Shaping a nanobody against a LytR/AlgR family response regulator

How does a binder grip a surface where positive charge, negative charge and oily side chains sit close together? That is the problem posed by this site on a LytR/AlgR family response regulator transcription factor from Weeksellaceae, and the binder here is a nanobody. Every structure and binding outcome described is a computational prediction, with no measurement behind it.

The target sequence, possibly one domain of the protein, is: MHNGYDEIIYIEAQGDYLKIVTKAGSYITLATLKSMENALVKTKLIKVQRSFIINTSFVRAINGNMIELDNGKSISISVNKKEELFRFLGLKQ

The starting nanobody is: QVQLVESGGGLVQAGDSLRLSCAASGRTLSDYTVGWFRQALGKEREFVAVINGGRPLVYYTDSVKGRFTISRDNAKNTVYLQMNSLKPEDTAVYYCARGPRPDNRLDTKTDYYGYWGQGTQVTVSS

In silico complex, binder last:
């Protein structure tokens, strides 16, 4: 079952709007990252820093504090989000 | 030159356990990312589990979480995949693969890996 969020690879804050990047392309919407984060509760999309929400279904690789997504986008994980993201992904030490 | 050899496959019943081994000759597996992949008949090779070479992190595809455990024994130059609670859906040829360079990268895609074993068959009957 899909609710429309499964195709989103990542969301980037750009000033007063959000860039939504999907498998099919990208678009812009007038919204805050906070409001989008609230709408995405209980989804596989998680905020990893001030300006980025990622879809964890599209994580290709993790190297140190860097995440690479299936479309080649690399995003650094903020220090205070690293443990939360790793627990969410099921990564173990 | 490194060569990887998988072993430990076989025919088992649903609910059984198997332990696969990935042994390297020549060069060490320590400090390298090692992944397990599997390929069922008629399907593309898919990611199962990965361990990096540093302070190790491990990661699993969703369908095996809680059932499979990847581990490394550097003294034996071997990586293991412990497979518990096996299901018919786990039937596949299992491959181990090593990354091309020492690094901490956890990578779930086949094109990262530079060296591959020839595979070991796991068959789970109901």
């Amino acid at each position: 079952m899909h609710n429309g969020y499964d195709e989103i690879i990542y969301i980037e804050a750009q000033g007063d709007y959000l860039k939504i990047v999907t498998k099919a392309g990208s678009y812009i919407t007038l919204a805050t990252l906070k409001s989008m984060e609230n709408a995405l509760v209980k989804t596989k999309l998680i905020k990893v820093q001030r300006s980025f929400i990622i879809n964890t279904s599209f994580v290709r690789a993790i190297n140190g504090n860097m995440i690479e997504l299936d479309n080649g986008k690399s995003i650094s994980i903020s220090v205070n989000k690293k443990e939360e993201l790793f627990r969410f992904l099921g990564l173990k030490q | 030159q490194v060569q990887l050899v998988e072993s430990g496959g076989g025919l088992v019943q649903a609910g059984d356990s198997l332990r696969l081994s990935c042994a390297a000759s020549g060069r060490t597996l320590s400090d390298y990312t090692v992944g397990w992949f599997r390929q069922a008949l008629g399907k593309e090779r898919e990611f199962v589990a990965v361990i990096n070479g540093g302070r190790p992190l491990v990661y699993y595809t969703d369908s095996v979480k809680g059932r499979f455990t990847i581990s490394r024994d550097n003294a034996k130059n071997t990586v293991y995949l412990q497979m518990n609670s096996l299901k018919p859906e786990d039937t596949a040829v299992y491959y181990c693969a090593r990354g091309p360079r020492p690094d901490n990268r956890l990578d779930t895609k086949t094109d990262y890996y530079g060296y591959w074993g020839q595979g070991t068959q796991v068959t789970v009957s109901s």

Numbering runs sequentially along each chain, without an antibody scheme. The nanobody begins with its CDR3 loop along the target's strand from R60 to N63, and its CDR2 loop near the target's C-terminal end. Each mutant is made from and compared with the incumbent, the best design so far, and its swaps are kept only if it wins.

What happens with Y112T, which shrinks a CDR3 tyrosine that only grazes the target's R60? The mutant is predicted to bind worse. No reliable docked arrangement emerges, and so light a contact hardly explains the loss, though the ring may help support the loop.

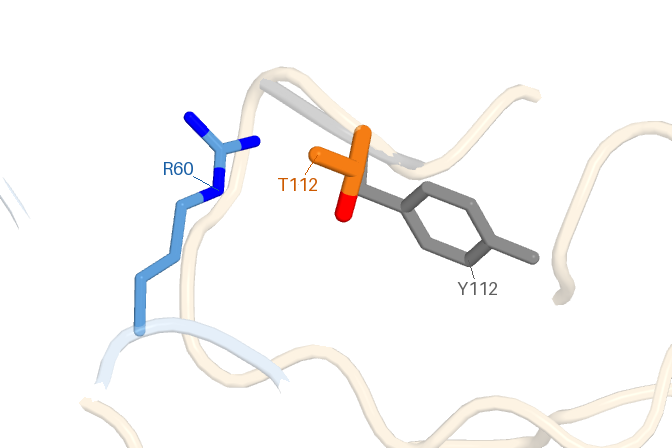
Y112T is overlaid on the incumbent's pose beside target R60, with the old side chain gray, the new one orange and target residues blue. Only one of the repeated predictions is pictured each time, with dashes for its possible hydrogen bonds; the text goes by what most predictions agree on, which may be fewer bonds.

How about D111E, which lengthens a CDR3 aspartate that forms a salt bridge with the target's R60? This swap is predicted to diminish binding, and the nanobody's placement becomes uncertain. Glutamate keeps the charge but adds a carbon, so the position of the carboxylate probably matters.

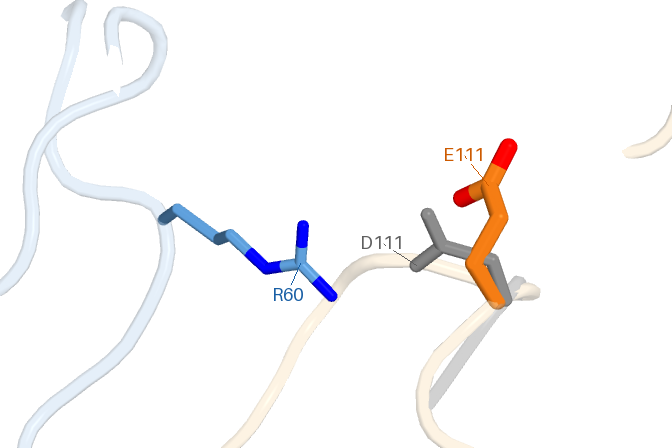
D111E is laid onto the incumbent's pose near target R60.

What does D107Q do to another CDR3 aspartate, one that pairs with the target's R60 and rests against its A61? It is predicted to diminish binding sharply, leaving no convincing complex. Glutamine can form hydrogen bonds but has no charge, suggesting that this version of the loop leans heavily on the salt bridge.

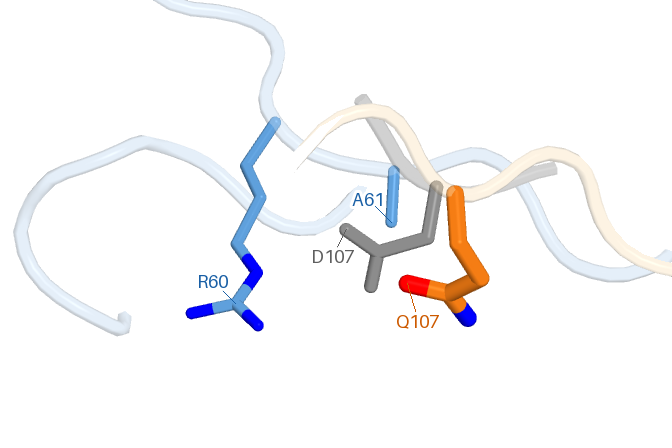
D107Q is overlaid on the incumbent's pose with target R60 and A61.

What about T108D, where the CDR3 threonine makes both main-chain and side-chain hydrogen bonds to the backbone of the target's R60? The mutant is predicted to bind far worse and cannot be docked with confidence. Another acid may be unwelcome so close to the nanobody's own D107 and D111.

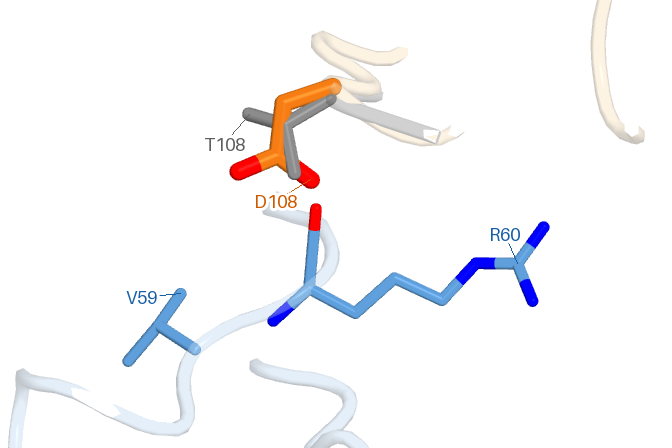
T108D is laid onto the incumbent's pose beside target V59 and R60.

How do V58T, P100R and D107S fare together? In CDR2, V58 lies against the target's K92 and shares a backbone hydrogen bond with it. In CDR3, P100 has no lasting contact, while D107 pairs with target R60. The trio is predicted to bind much worse, with no dependable placement. Losing the acid or the stiff proline could be responsible, but the effects cannot be separated.

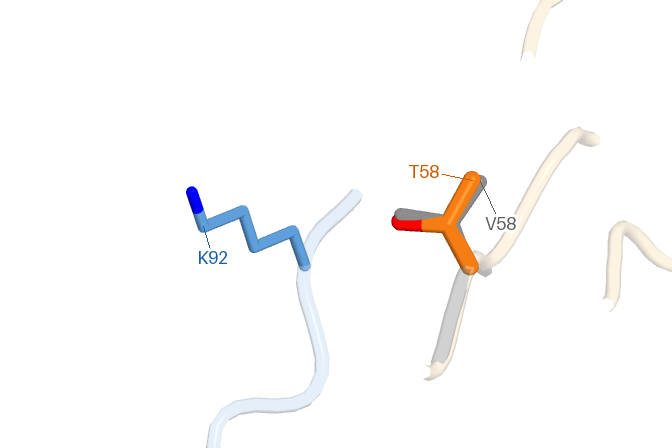
V58T is overlaid on the incumbent's pose next to target K92.

What of N104G, L106F and D111S, all in CDR3? N104 brushes the target's I62 and N63, L106 bonds backbone to backbone with that I62, and D111 pairs with target R60. Together they are predicted to diminish binding. The modelled complex is unreliable, and a floppier loop, a bulky ring and a missing charge are all plausible causes.

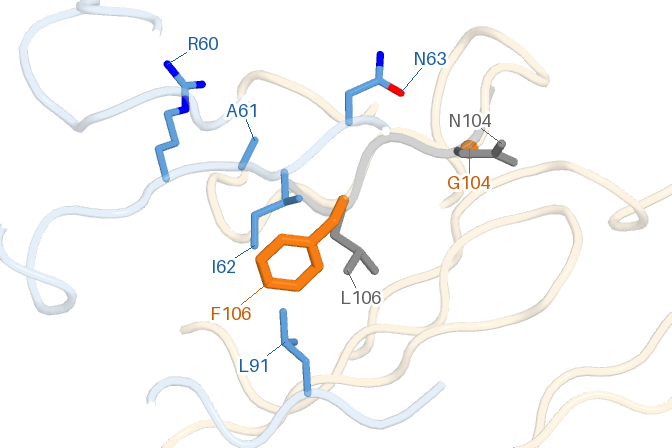
L106F and N104G appear with target R60, A61, I62, N63 and L91.

Does D31T matter, given that this CDR1 aspartate has no steady contact with the target? The swap is predicted to boost binding, and the mutant becomes the incumbent. Threonine makes no lasting contact either, and the nanobody's L57 stops touching the target's F86, so the contacts do not explain the gain.

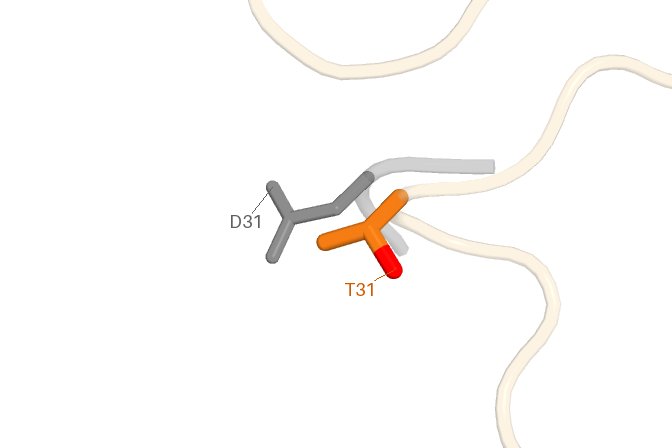
D31T is shown with no target residue close enough to draw.

What comes of N104S, which shortens the asparagine that skims the target's I62 and N63? This mutant is predicted to bind worse, even though the serine gains a hydrogen bond to target N63. Asparagine may suit the loop's shape better, and a new hydrogen bond need not repay the cost of displacing water.

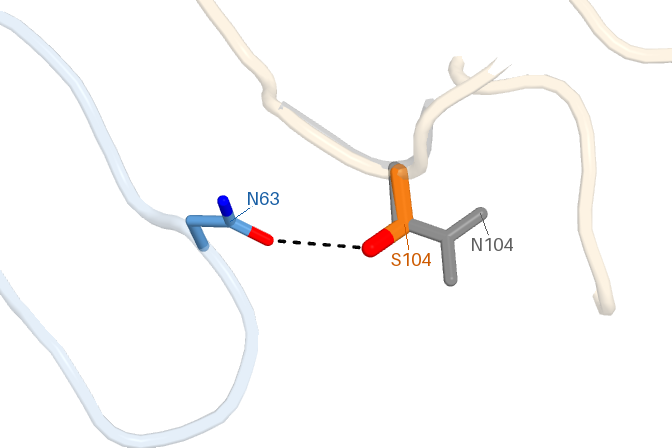
N104S is shown beside target N63.

And P56R with N104G and T108Y? P56 in CDR2 lightly meets the target's K92 and Q93, N104 grazes its I62 and N63, and T108 holds its R60 by hydrogen bonds and packing. The combination is predicted to diminish binding. The arginine and glycine make only glancing contacts, while the tyrosine lies against target V59 and R60 and bonds to the V59 backbone. The old bonds to R60 disappear, as does one from the nanobody's K65 to target L89, and those losses may outweigh the gains.

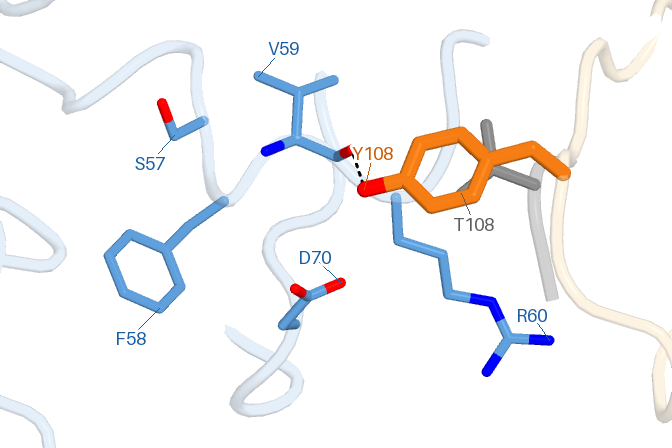
T108Y is shown among target S57, F58, V59, R60 and D70.

What does D107S do by itself, replacing the aspartate that bridges to the target's R60 and presses on both R60 and A61? The mutant is predicted to bind far worse, and no trustworthy pose results. As with glutamine, a neutral side chain seems unable to stand in for the acid when the rest of the loop is unchanged.

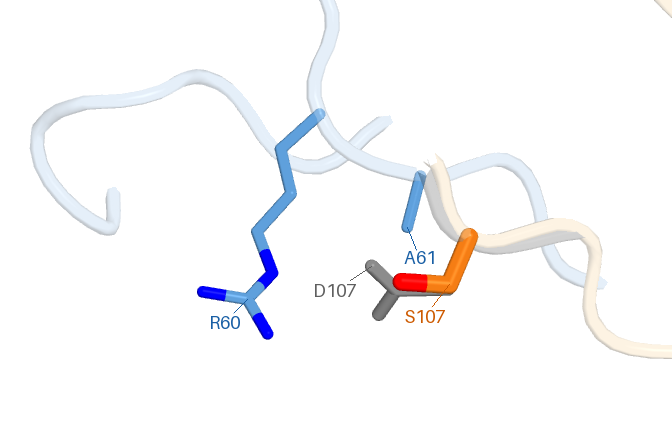
D107S is laid onto the incumbent's pose with target R60 and A61.

How does R105Y play out? This CDR3 arginine pairs with the target's E68 and lies across its A61 and N63, but also sits near its like-charged R60. The swap is predicted to diminish binding. The nanobody docks differently, with the tyrosine against target K92, which suggests that the E68 bridge helps anchor the incumbent's arrangement.

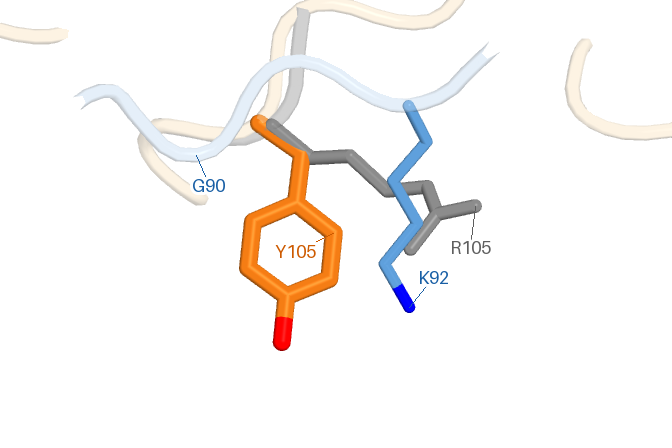
R105Y appears near target G90 and K92, with the incumbent laid onto the mutant's pose.

What if V58T, R105K and D107G arrive together? V58 touches the target's K92, while R105 and D107 pair with its E68 and R60 respectively. This mutant is predicted to bind much worse and finds no clear docking position. Removing the aspartate is a likely contributor, given the earlier single swaps there, though the other two may add to the damage.

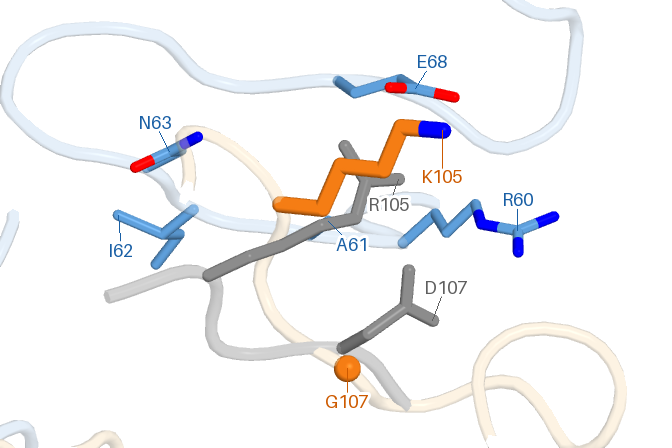
R105K and D107G are overlaid on the incumbent's pose with target R60 through N63 and E68.

What about R105Y, D107S and T108P, which replace the residues that bridge to the target's E68, bridge to its R60 and bond to the R60 backbone? The mutant is predicted to bind better and takes over as the incumbent.

The pose shifts. Y105 lies along the target's A61, I62 and N63, S107 bonds to its R60 backbone and touches its A61, and P108 meets its L91. The nanobody's F47 also gains contact with L91, and its Y59 trades target L89 for F86 and K92. Its V58 eases off K92, and its D62 loses a salt bridge to target K44.

R105Y and D107S are each unfavorable alone, and T108P is untested alone, so the credit belongs to the combination. Perhaps the proline reshapes the loop so that broader nonpolar packing can replace the lost charge pairs.

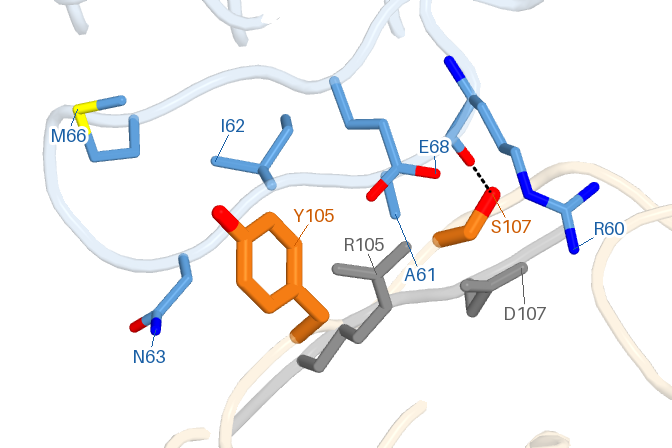
R105Y and D107S are shown with target R60 through N63, M66 and E68.

How do V58T, Y105K and K109E fare? V58 now just brushes the target's K92 and Q93, Y105 covers its strand, and K109 in CDR3 pairs with its D70 while bonding to its S57 and V59 backbones. The swaps are predicted to diminish binding greatly, with no credible complex. An acid facing D70 and the loss of the tyrosine ring are both reasonable suspects.

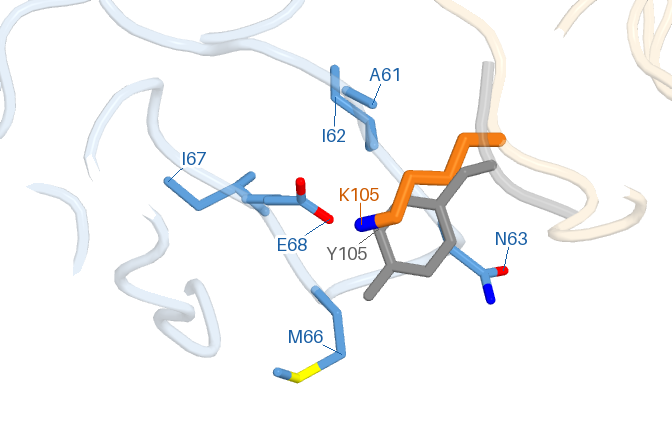
Y105K is laid onto the incumbent's pose near target A61 through N63 and M66 through E68.

What does Y112K do, now that this tyrosine rests on the target's R60 and A61? The mutant is predicted to bind far worse, and its placement is unresolved. Lysine probably loses the ring's packing while bringing a positive charge up against R60.

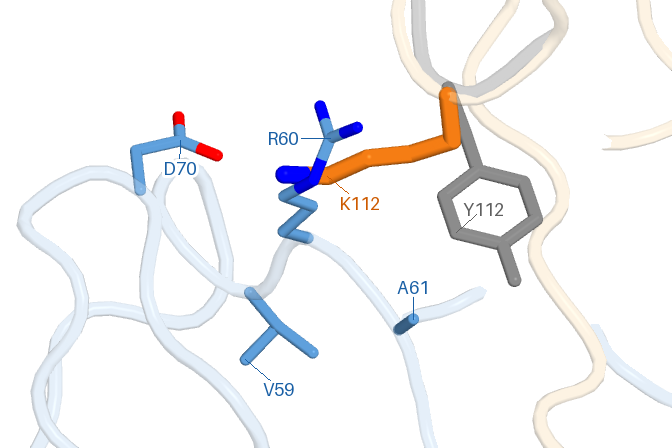
Y112K is overlaid on the incumbent's pose with target V59, R60, A61 and D70.

And N104I, at the asparagine that still only skims the target's I62 and N63? It is predicted to diminish binding steeply, although the isoleucine settles against target N63. As with serine, added contact does not help, so the loop's conformation may be what counts. Asparagine tolerates backbone angles that branched isoleucine resists.

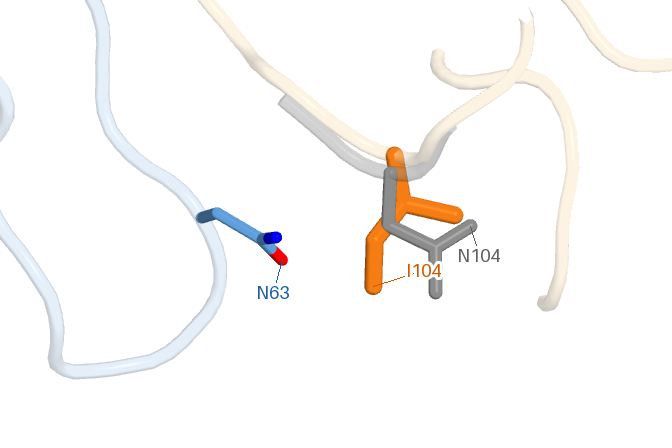
N104I is shown next to target N63.

What follows from Y59W, S107G and P108V? Y59 in CDR2 touches the target's F86, L91, K92 and Q93, S107 bonds to its R60 backbone, and P108 sits on its L91. The mutant is predicted to bind much worse, with no reliable pose. Tryptophan may be too large, or glycine and valine may loosen the loop, but no single swap can be blamed.

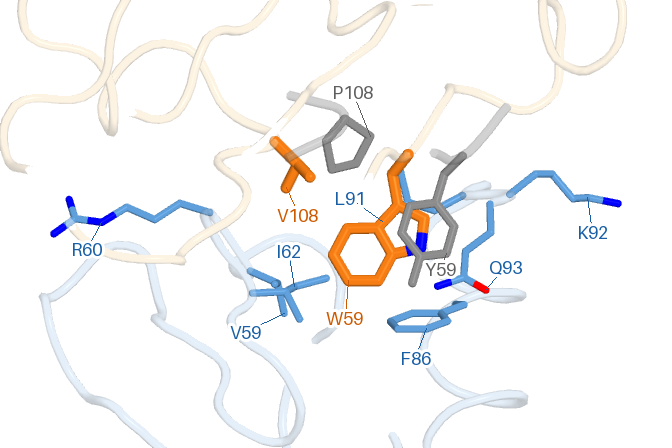
Y59W and P108V appear with target V59, R60, I62, F86 and L91 through Q93.

Does G114D make a difference, at a CDR3 glycine with no lasting target contact? It is predicted to boost binding, and the swap is kept. The aspartate has no steady partner on the target either, so the contacts offer no explanation, though it might stiffen the base of the loop.

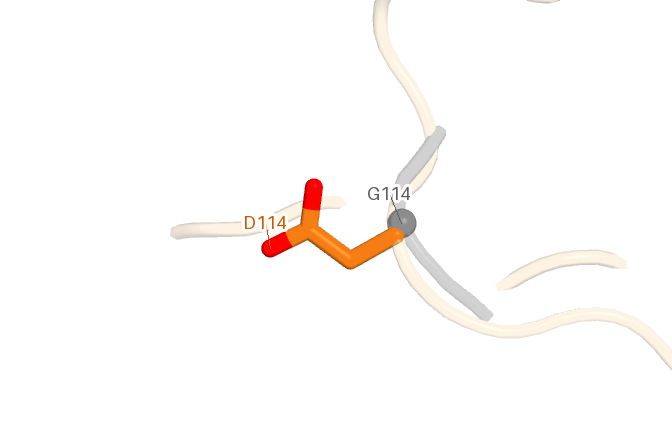
G114D is shown with no target residue near enough to draw.

That mutant is the best design overall. It carries D31T, R105Y, D107S, T108P and G114D, and is predicted to bind far better than the starting nanobody, with moderate confidence in the modelled interface.

Its sequence is: QVQLVESGGGLVQAGDSLRLSCAASGRTLSTYTVGWFRQALGKEREFVAVINGGRPLVYYTDSVKGRFTISRDNAKNTVYLQMNSLKPEDTAVYYCARGPRPDNYLSPKTDYYDYWGQGTQVTVSS

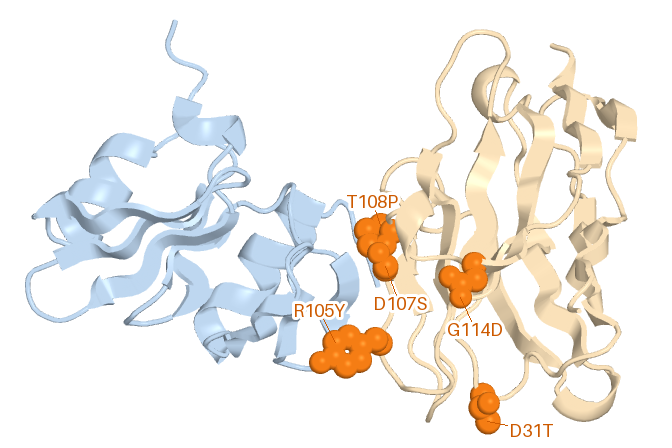
The whole final complex shows the target in pale blue, the nanobody in pale orange and the side chains that differ from the start as orange spheres.

The predictions favor a CDR3 that follows the target's strand. That means an aromatic ring at nanobody position 105 over target A61 to N63, a backbone bond from L106 to target I62, and a small hydrogen-bonding serine at 107 with proline at 108. The swaps at 105, 107 and 108 are favored as a set. Around them, the nanobody's Y112 covers target R60 and A61, and its positive K109 and R101 meet target D70 and E68.

Near the target's C-terminus, the models favor nonpolar packing on L91 from the nanobody's F47, Y59 and P108, with Y59 also reaching target F86. The nanobody's Y60 and K65 add hydrogen bonds to the backbones of target K92 and Q93. Away from the interface, threonine at 31 and aspartate at 114 help for reasons that remain unclear.

The predictions argue against trading the nanobody's N104 for more contact, giving up the ring at 112, lengthening the acid at 111 or placing an acid at 108. They also disfavor removing the salt bridge at 105 or 107 on its own, without the accompanying swaps that appear to give the loop another way to sit.